The target was a DUF721 domain-containing protein from Aureispira.

Target sequence: MGFDIERENKKLRYRRTNDAPVGSVILRMLKAYGIEDKYFEARAKQLWHETMGPTISGYTQNIYVKNRKLYITISSASLRQEISYSKEKIRTFINEGIGQDFIKAVMIW

Starting minibinder sequence: SLSGVSSKSLADFAELLIRIALRMAREAREKRRRGGDISPEERAEQVRSARDQIENIMKQGKALSEDPKIVAKVREAMRELAELD

This is the structural model for those sequences.
Amino acid sequence: MGFDIERENKKLRYRRTNDAPVGSVILRMLKAYGIEDKYFEARAKQLWHETMGPTISGYTQNIYVKNRKLYITISSASLRQEISYSKEKIRTFINEGIGQDFIKAVMIW
Amino acid sequence: SLSGVSSKSLADFAELLIRIALRMAREAREKRRRGGDISPEERAEQVRSARDQIENIMKQGKALSEDPKIVAKVREAMRELAELD
Repeated sequence: MGFDIERENKKLRYRRTNDAPVGSVILRMLKAYGIEDKYFEARAKQLWHETMGPTISGYTQNIYVKNRKLYITISSASLRQEISYSKEKIRTFINEGIGQDFIKAVMIW
Repeated sequence: SLSGVSSKSLADFAELLIRIALRMAREAREKRRRGGDISPEERAEQVRSARDQIENIMKQGKALSEDPKIVAKVREAMRELAELD
């Protein structure tokens, strides 16, 4: 009887599952290609706009990540003040939402 | 998705958003009261937006609707928004 393709496919899937979690492999690739900041910037930006609602999103001029710091520019002085009092809570919320303790500080302008 | 966010972080974030919503609604009312440059329609939209924002965050997790402190803050915020409208 010939080669058992289904058994071999099962072995390959089993080995990949046991070697490393999918998230761990992705993180290593992001580091290797030097795109960690851009990847987590996109995730943080998406999370911010999904959770803050249209009014706060409308006052948010820019969101970017550089050297693991999240920079958020806010056009409203009142909103900037409220967010500045809660930078650590925002950092924790964003890191938990993106699934990685990547952001080291939140900078509000 | 908020599946990885702890109940504490979600509650802290919800409190921040409630505070922001109320502050912006109060400021819109203050501008109207002083005869400022915000129309009655703009003020109504700010109040409506604040209400929608609070409702949206409360949908993000069951932990918020089960937290008596957060529920009390939402009740107080909704009462104030109704008075501002």

All structures and binding effects described here, however plausible, were predicted rather than measured.

## Design 1: M24I

M24I, in the binder's first helix, was predicted to be tolerated but was not kept. Methionine had rested against target T55 and Y59, whereas isoleucine met L79, apparently trading one nonpolar contact for another of similar worth.

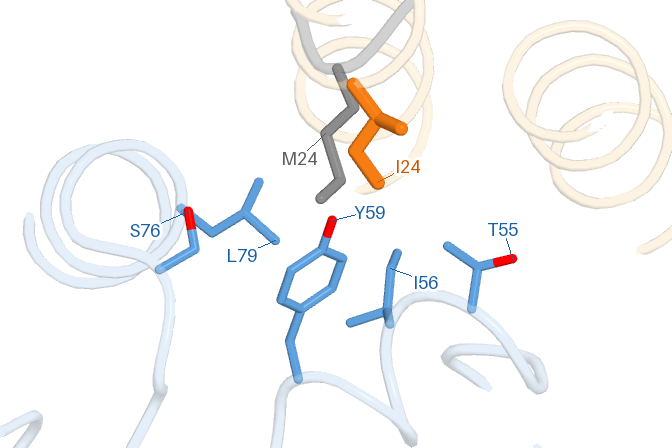
M24I near target T55, Y59 and L79, with the old side chain gray, the new one orange and target residues blue. The close-ups each come from a single predicted structure, whose polar contacts are dashed; the discussion ignores those that don't recur across predictions.

## Design 2: S9I

S9I scored below the starting design. The first-helix serine had hydrogen-bonded to target E96, while isoleucine could only lie against T92, F93 and E96. The added packing probably did not repay the lost bond, and binder R19 also came close to the like-charged target K89.

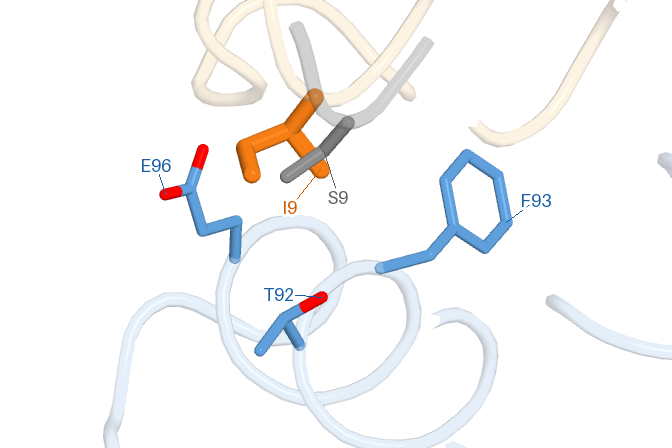
S9I beside target T92, F93 and E96.

## Design 3: N56F

With N56F, the binder scored level with the start. Both side chains at this second-helix position only grazed target E50, so the aromatic ring seemingly found little surface to cover.

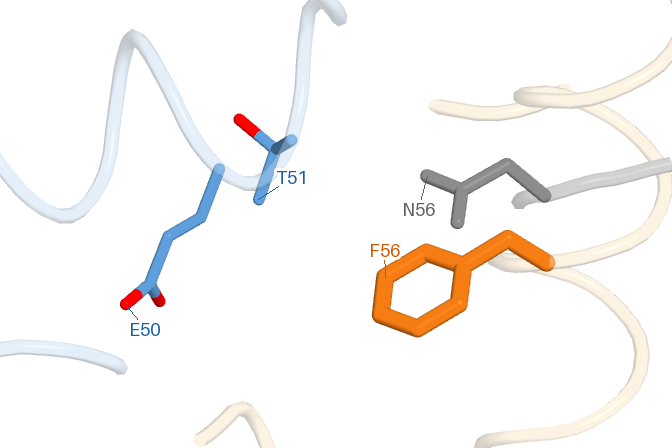
N56F with target E50 and T51.

## Design 4: M24L

M24L made no appreciable difference in silico. Leucine kept methionine's contact with target Y59 and gave up T55. Together with M24I, this suggested that the position accepted hydrophobic side chains of several shapes.

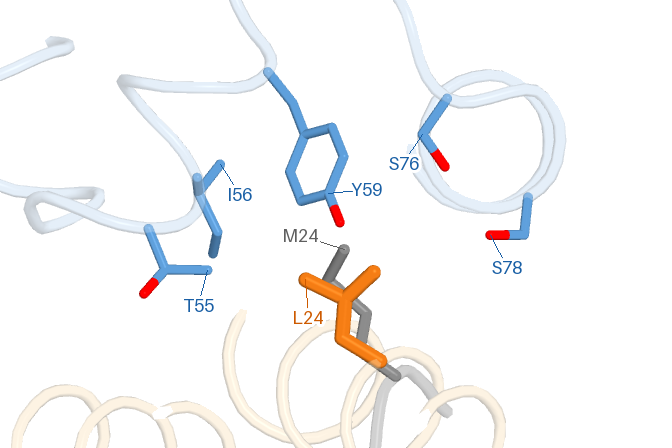
M24L near target T55, I56 and Y59.

## Design 5: L10E

L10E, in the first helix, was predicted to be damaging. Leucine had only brushed target F93, and glutamate made no lasting contact. So small a change hardly explained the result, although a charge may have been unwelcome near this nonpolar patch.

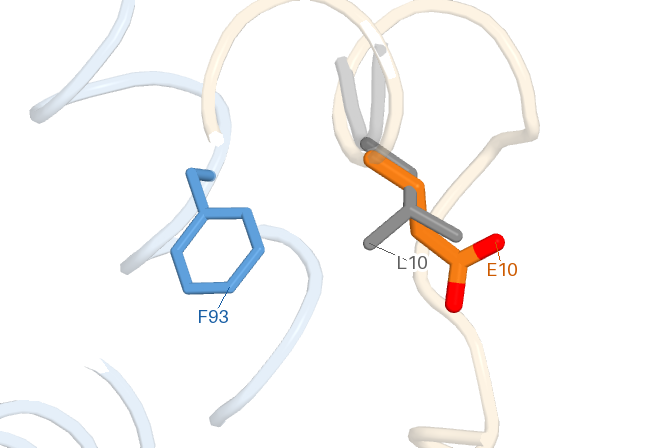
L10E and target F93.

## Design 6: L16I

L16I performed much like the starting design in silico. Midway along the first helix, leucine had touched target S86 and I90, while isoleucine reached only S86. New hydrogen bonds from binder R19 and Q53 to the target backbone may have compensated.

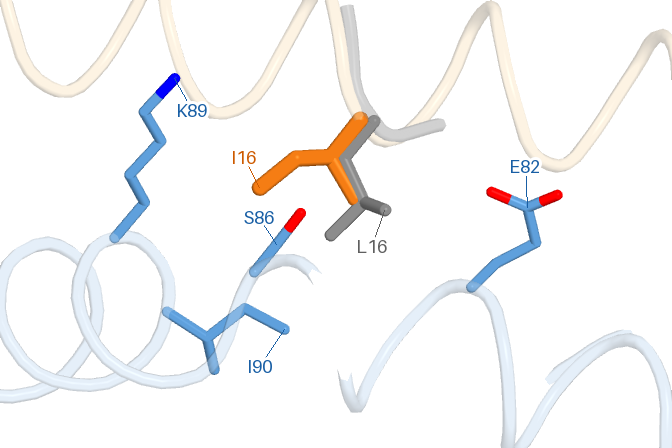
L16I among target E82, S86, K89 and I90.

## Design 7: L17N/I20L

L17N/I20L outperformed the start in silico and became the best design so far. In the first helix, N17 preserved leucine's packing against target M52 and added a hydrogen bond to the backbone of T51. Binder L20 retained contact with target I56, L79 and E82 and extended to I83.

An amide able to pair with the backbone and a better-fitting hydrophobic branch were both plausible gains, despite two hydrogen bonds lost elsewhere. Neither edit was tried alone, so the credit could not be divided.

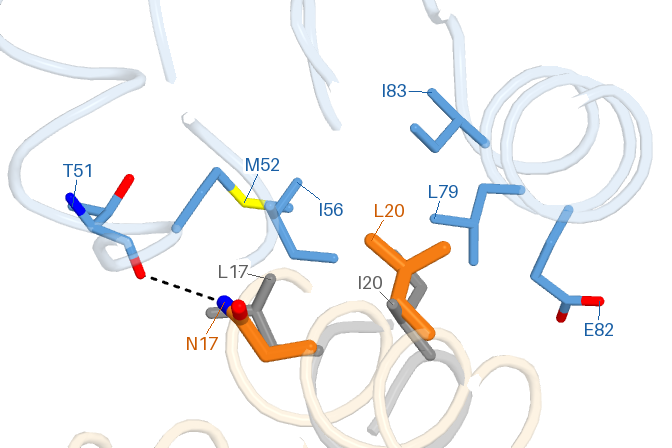
L17N/I20L with target T51, M52, I56, L79, E82 and I83.

## Design 8: S6D/L16A

S6D/L16A scored far below design 7. The complex could not be modelled reliably, leaving only the old contacts as clues. Aspartate might have repelled target E96, to which the loop serine had hydrogen-bonded, and alanine lacked the bulk that leucine had laid against target S86 and I90. Either edit, or both, could have been responsible.

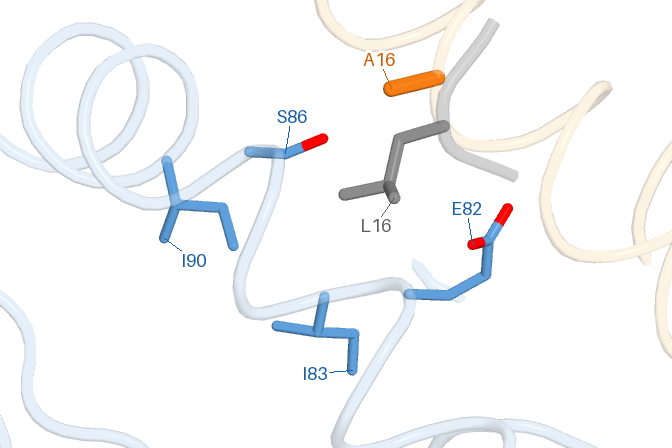
L16A near target E82, I83, S86 and I90.

## Design 9: F13S

F13S was predicted to be tolerated, leaving design 7 in place. The first-helix phenylalanine had contacted target W48, T51, M52, I90 and F93, yet serine scarcely reached T51. Binder L16 gained contact with target M52, and binder S1 bonded to target E50, but the contacts did not fully explain why the ring was dispensable.

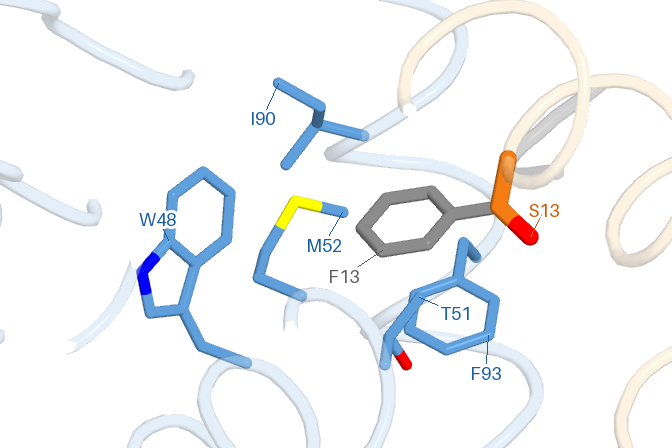
F13S among target W48, T51, M52, I90 and F93.

## Design 10: V5E

V5E underperformed the best design so far in silico. Valine, in the binder's N-terminal loop, had leaned on target F93 and E96. Glutamate held neither, and binder S6 lost its side-chain bond to E96, consistent with repulsion between the two carboxylates.

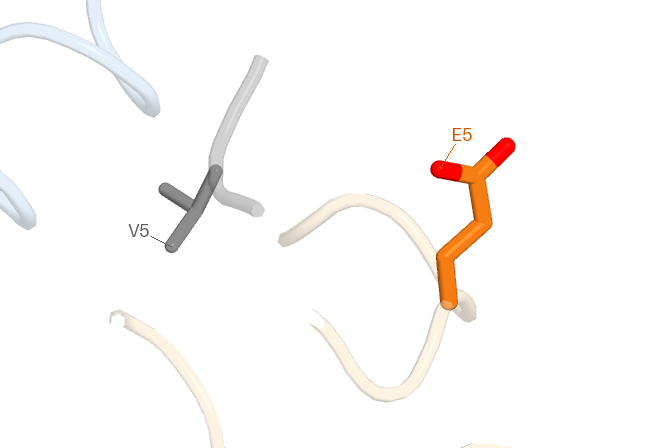
V5E, with the old binder superimposed on the new pose.

## Design 11: G4A/R23K

G4A/R23K scored on a par with design 7 and was not retained. Loop position 4 remained at the fringe of target E96. In the first helix, lysine preserved arginine's salt bridge to target E82 and its packing against S78, suggesting that either cation could serve.

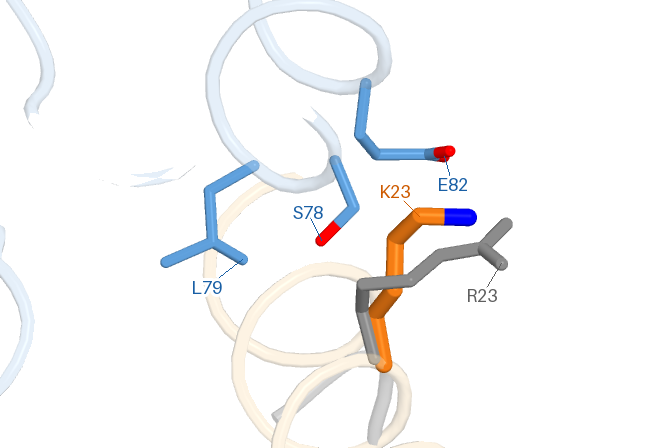
R23K beside target S78, L79 and E82.

## Design 12: F13M

F13M was predicted to be advantageous over design 7 and was carried forward. Methionine kept only target I90 and F93 among the ring's partners. The new contacts of binder S1 and L16 had also appeared with serine, so they were unlikely to be the whole explanation. A flexible chain perhaps fitted more easily than the ring while supplying packing that serine could not.

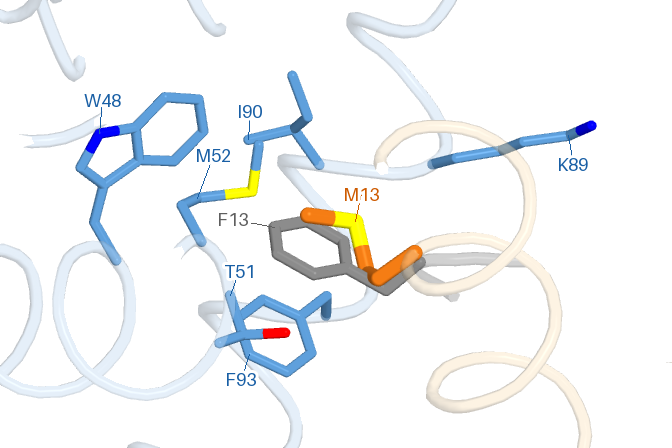
F13M with target W48, T51, M52, I90 and F93.

## Design 13: S6K

S6K scored about the same as design 12 and was set aside. The backbone hydrogen bond to target E96 survived, and lysine's packing against that glutamate may have offset the loss of serine's hydroxyl bond.

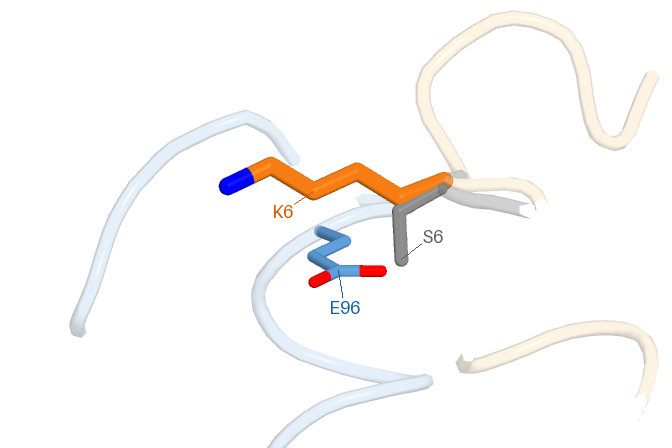
S6K next to target E96.

## Design 14: R29H

R29H scored above design 12, making this the best design so far. Neither residue at this first-helix position steadily touched the target. Hydrogen bonds appeared from binder R23 to target S78 and from binder Q46 to target Y59, so the benefit was presumably indirect, by a route the contacts did not reveal.

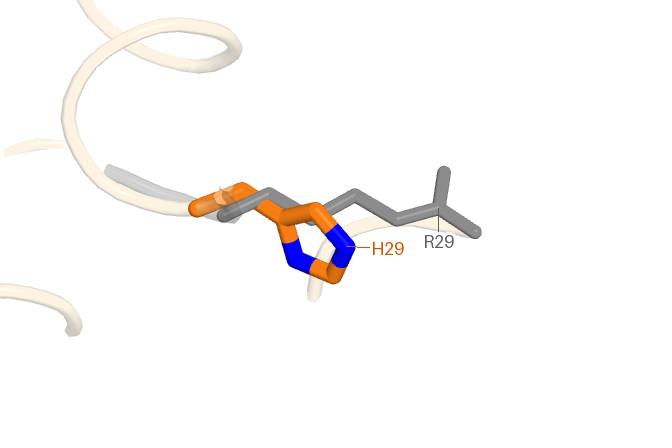
R29H, with no target residue near enough to show.

## Design 15: S9A/A63P

S9A/A63P was predicted to be tolerated but did not displace design 14. Alanine gave up the hydrogen bond to target E96 and only skimmed F93, while position 63, in the third helix, stayed off the interface. Although the binder had since changed, this hinted that S9I had suffered from its bulk as well as the missing hydroxyl.

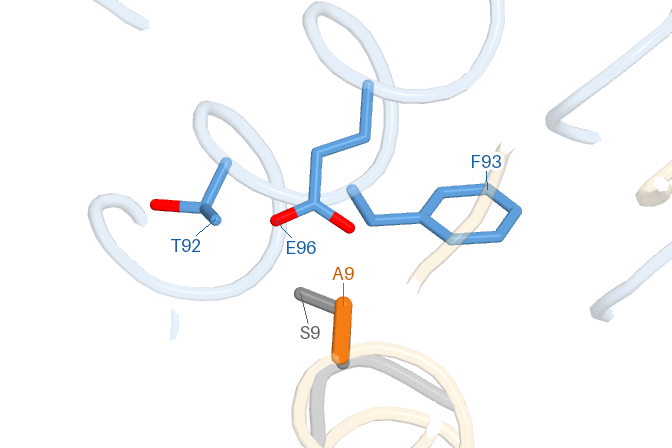
S9A near target T92, F93 and E96.

## Design 16: S6N

S6N was neutral in silico relative to the best design so far. Asparagine, like lysine, lost the side-chain hydrogen bond to target E96 but kept the backbone one, which was possibly the more important of the two.

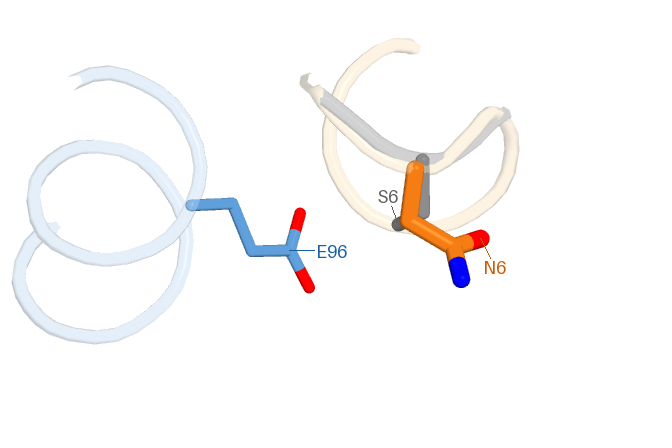
S6N beside target E96.

## Design 17: D67N

D67N scored level with design 14 and was not adopted. Neither aspartate nor asparagine in this binder loop engaged the target, which probably explained why removing the charge mattered little.

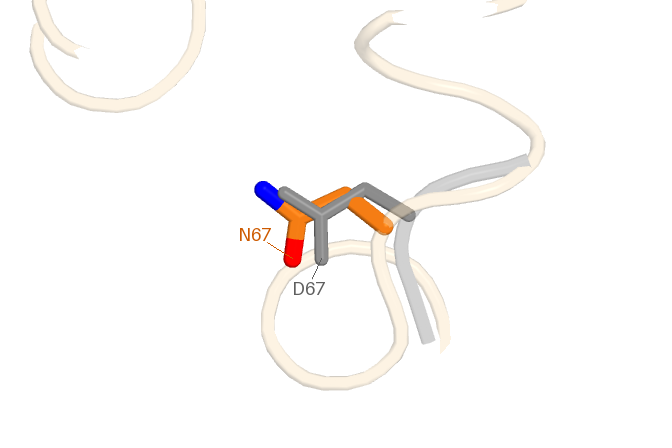
D67N, with no target residue in view.

## What the predictions favored

Design 14 was the best overall. It carried F13M/L17N/I20L/R29H and scored far above the start, with a confidently predicted interface.

Final sequence: SLSGVSSKSLADMAELNIRLALRMAREAHEKRRRGGDISPEERAEQVRSARDQIENIMKQGKALSEDPKIVAKVREAMRELAELD

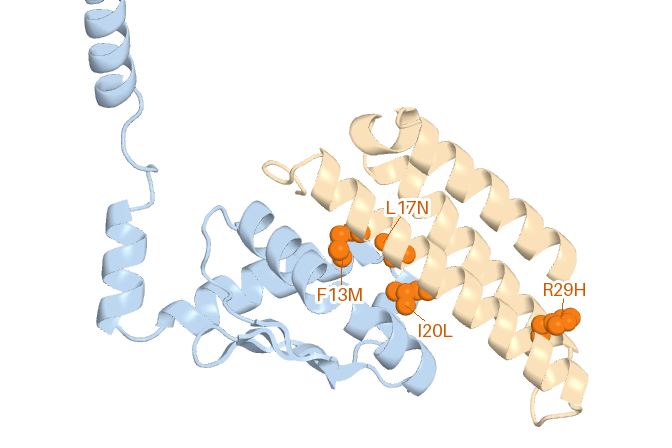
The final complex, with the target pale blue, the binder pale orange and the changed side chains as orange spheres.

The predictions favored a hydrophobic face on the binder's first helix: methionine at 13 against target I90 and F93, leucine or isoleucine at 16 by target S86, leucine at 20 against target I56, L79 and I83, and a medium-sized nonpolar residue at 24. Polar partners accompanied it, with asparagine at 17 (favored jointly with L20) bonding to the backbone of target T51, and binder R19 and a cation at 23 pairing with target E82. Second-helix glutamines added hydrogen bonds, and histidine was preferred to arginine at 29, outside the interface.

Near the binder's N-terminus, the models favored nonpolar residues at 5 and 10, a small one at 9, and a backbone hydrogen bond from 6 to target E96. They disfavored glutamate at 5 or 10, isoleucine at 9 and, most strongly, aspartate at 6 combined with alanine at 16.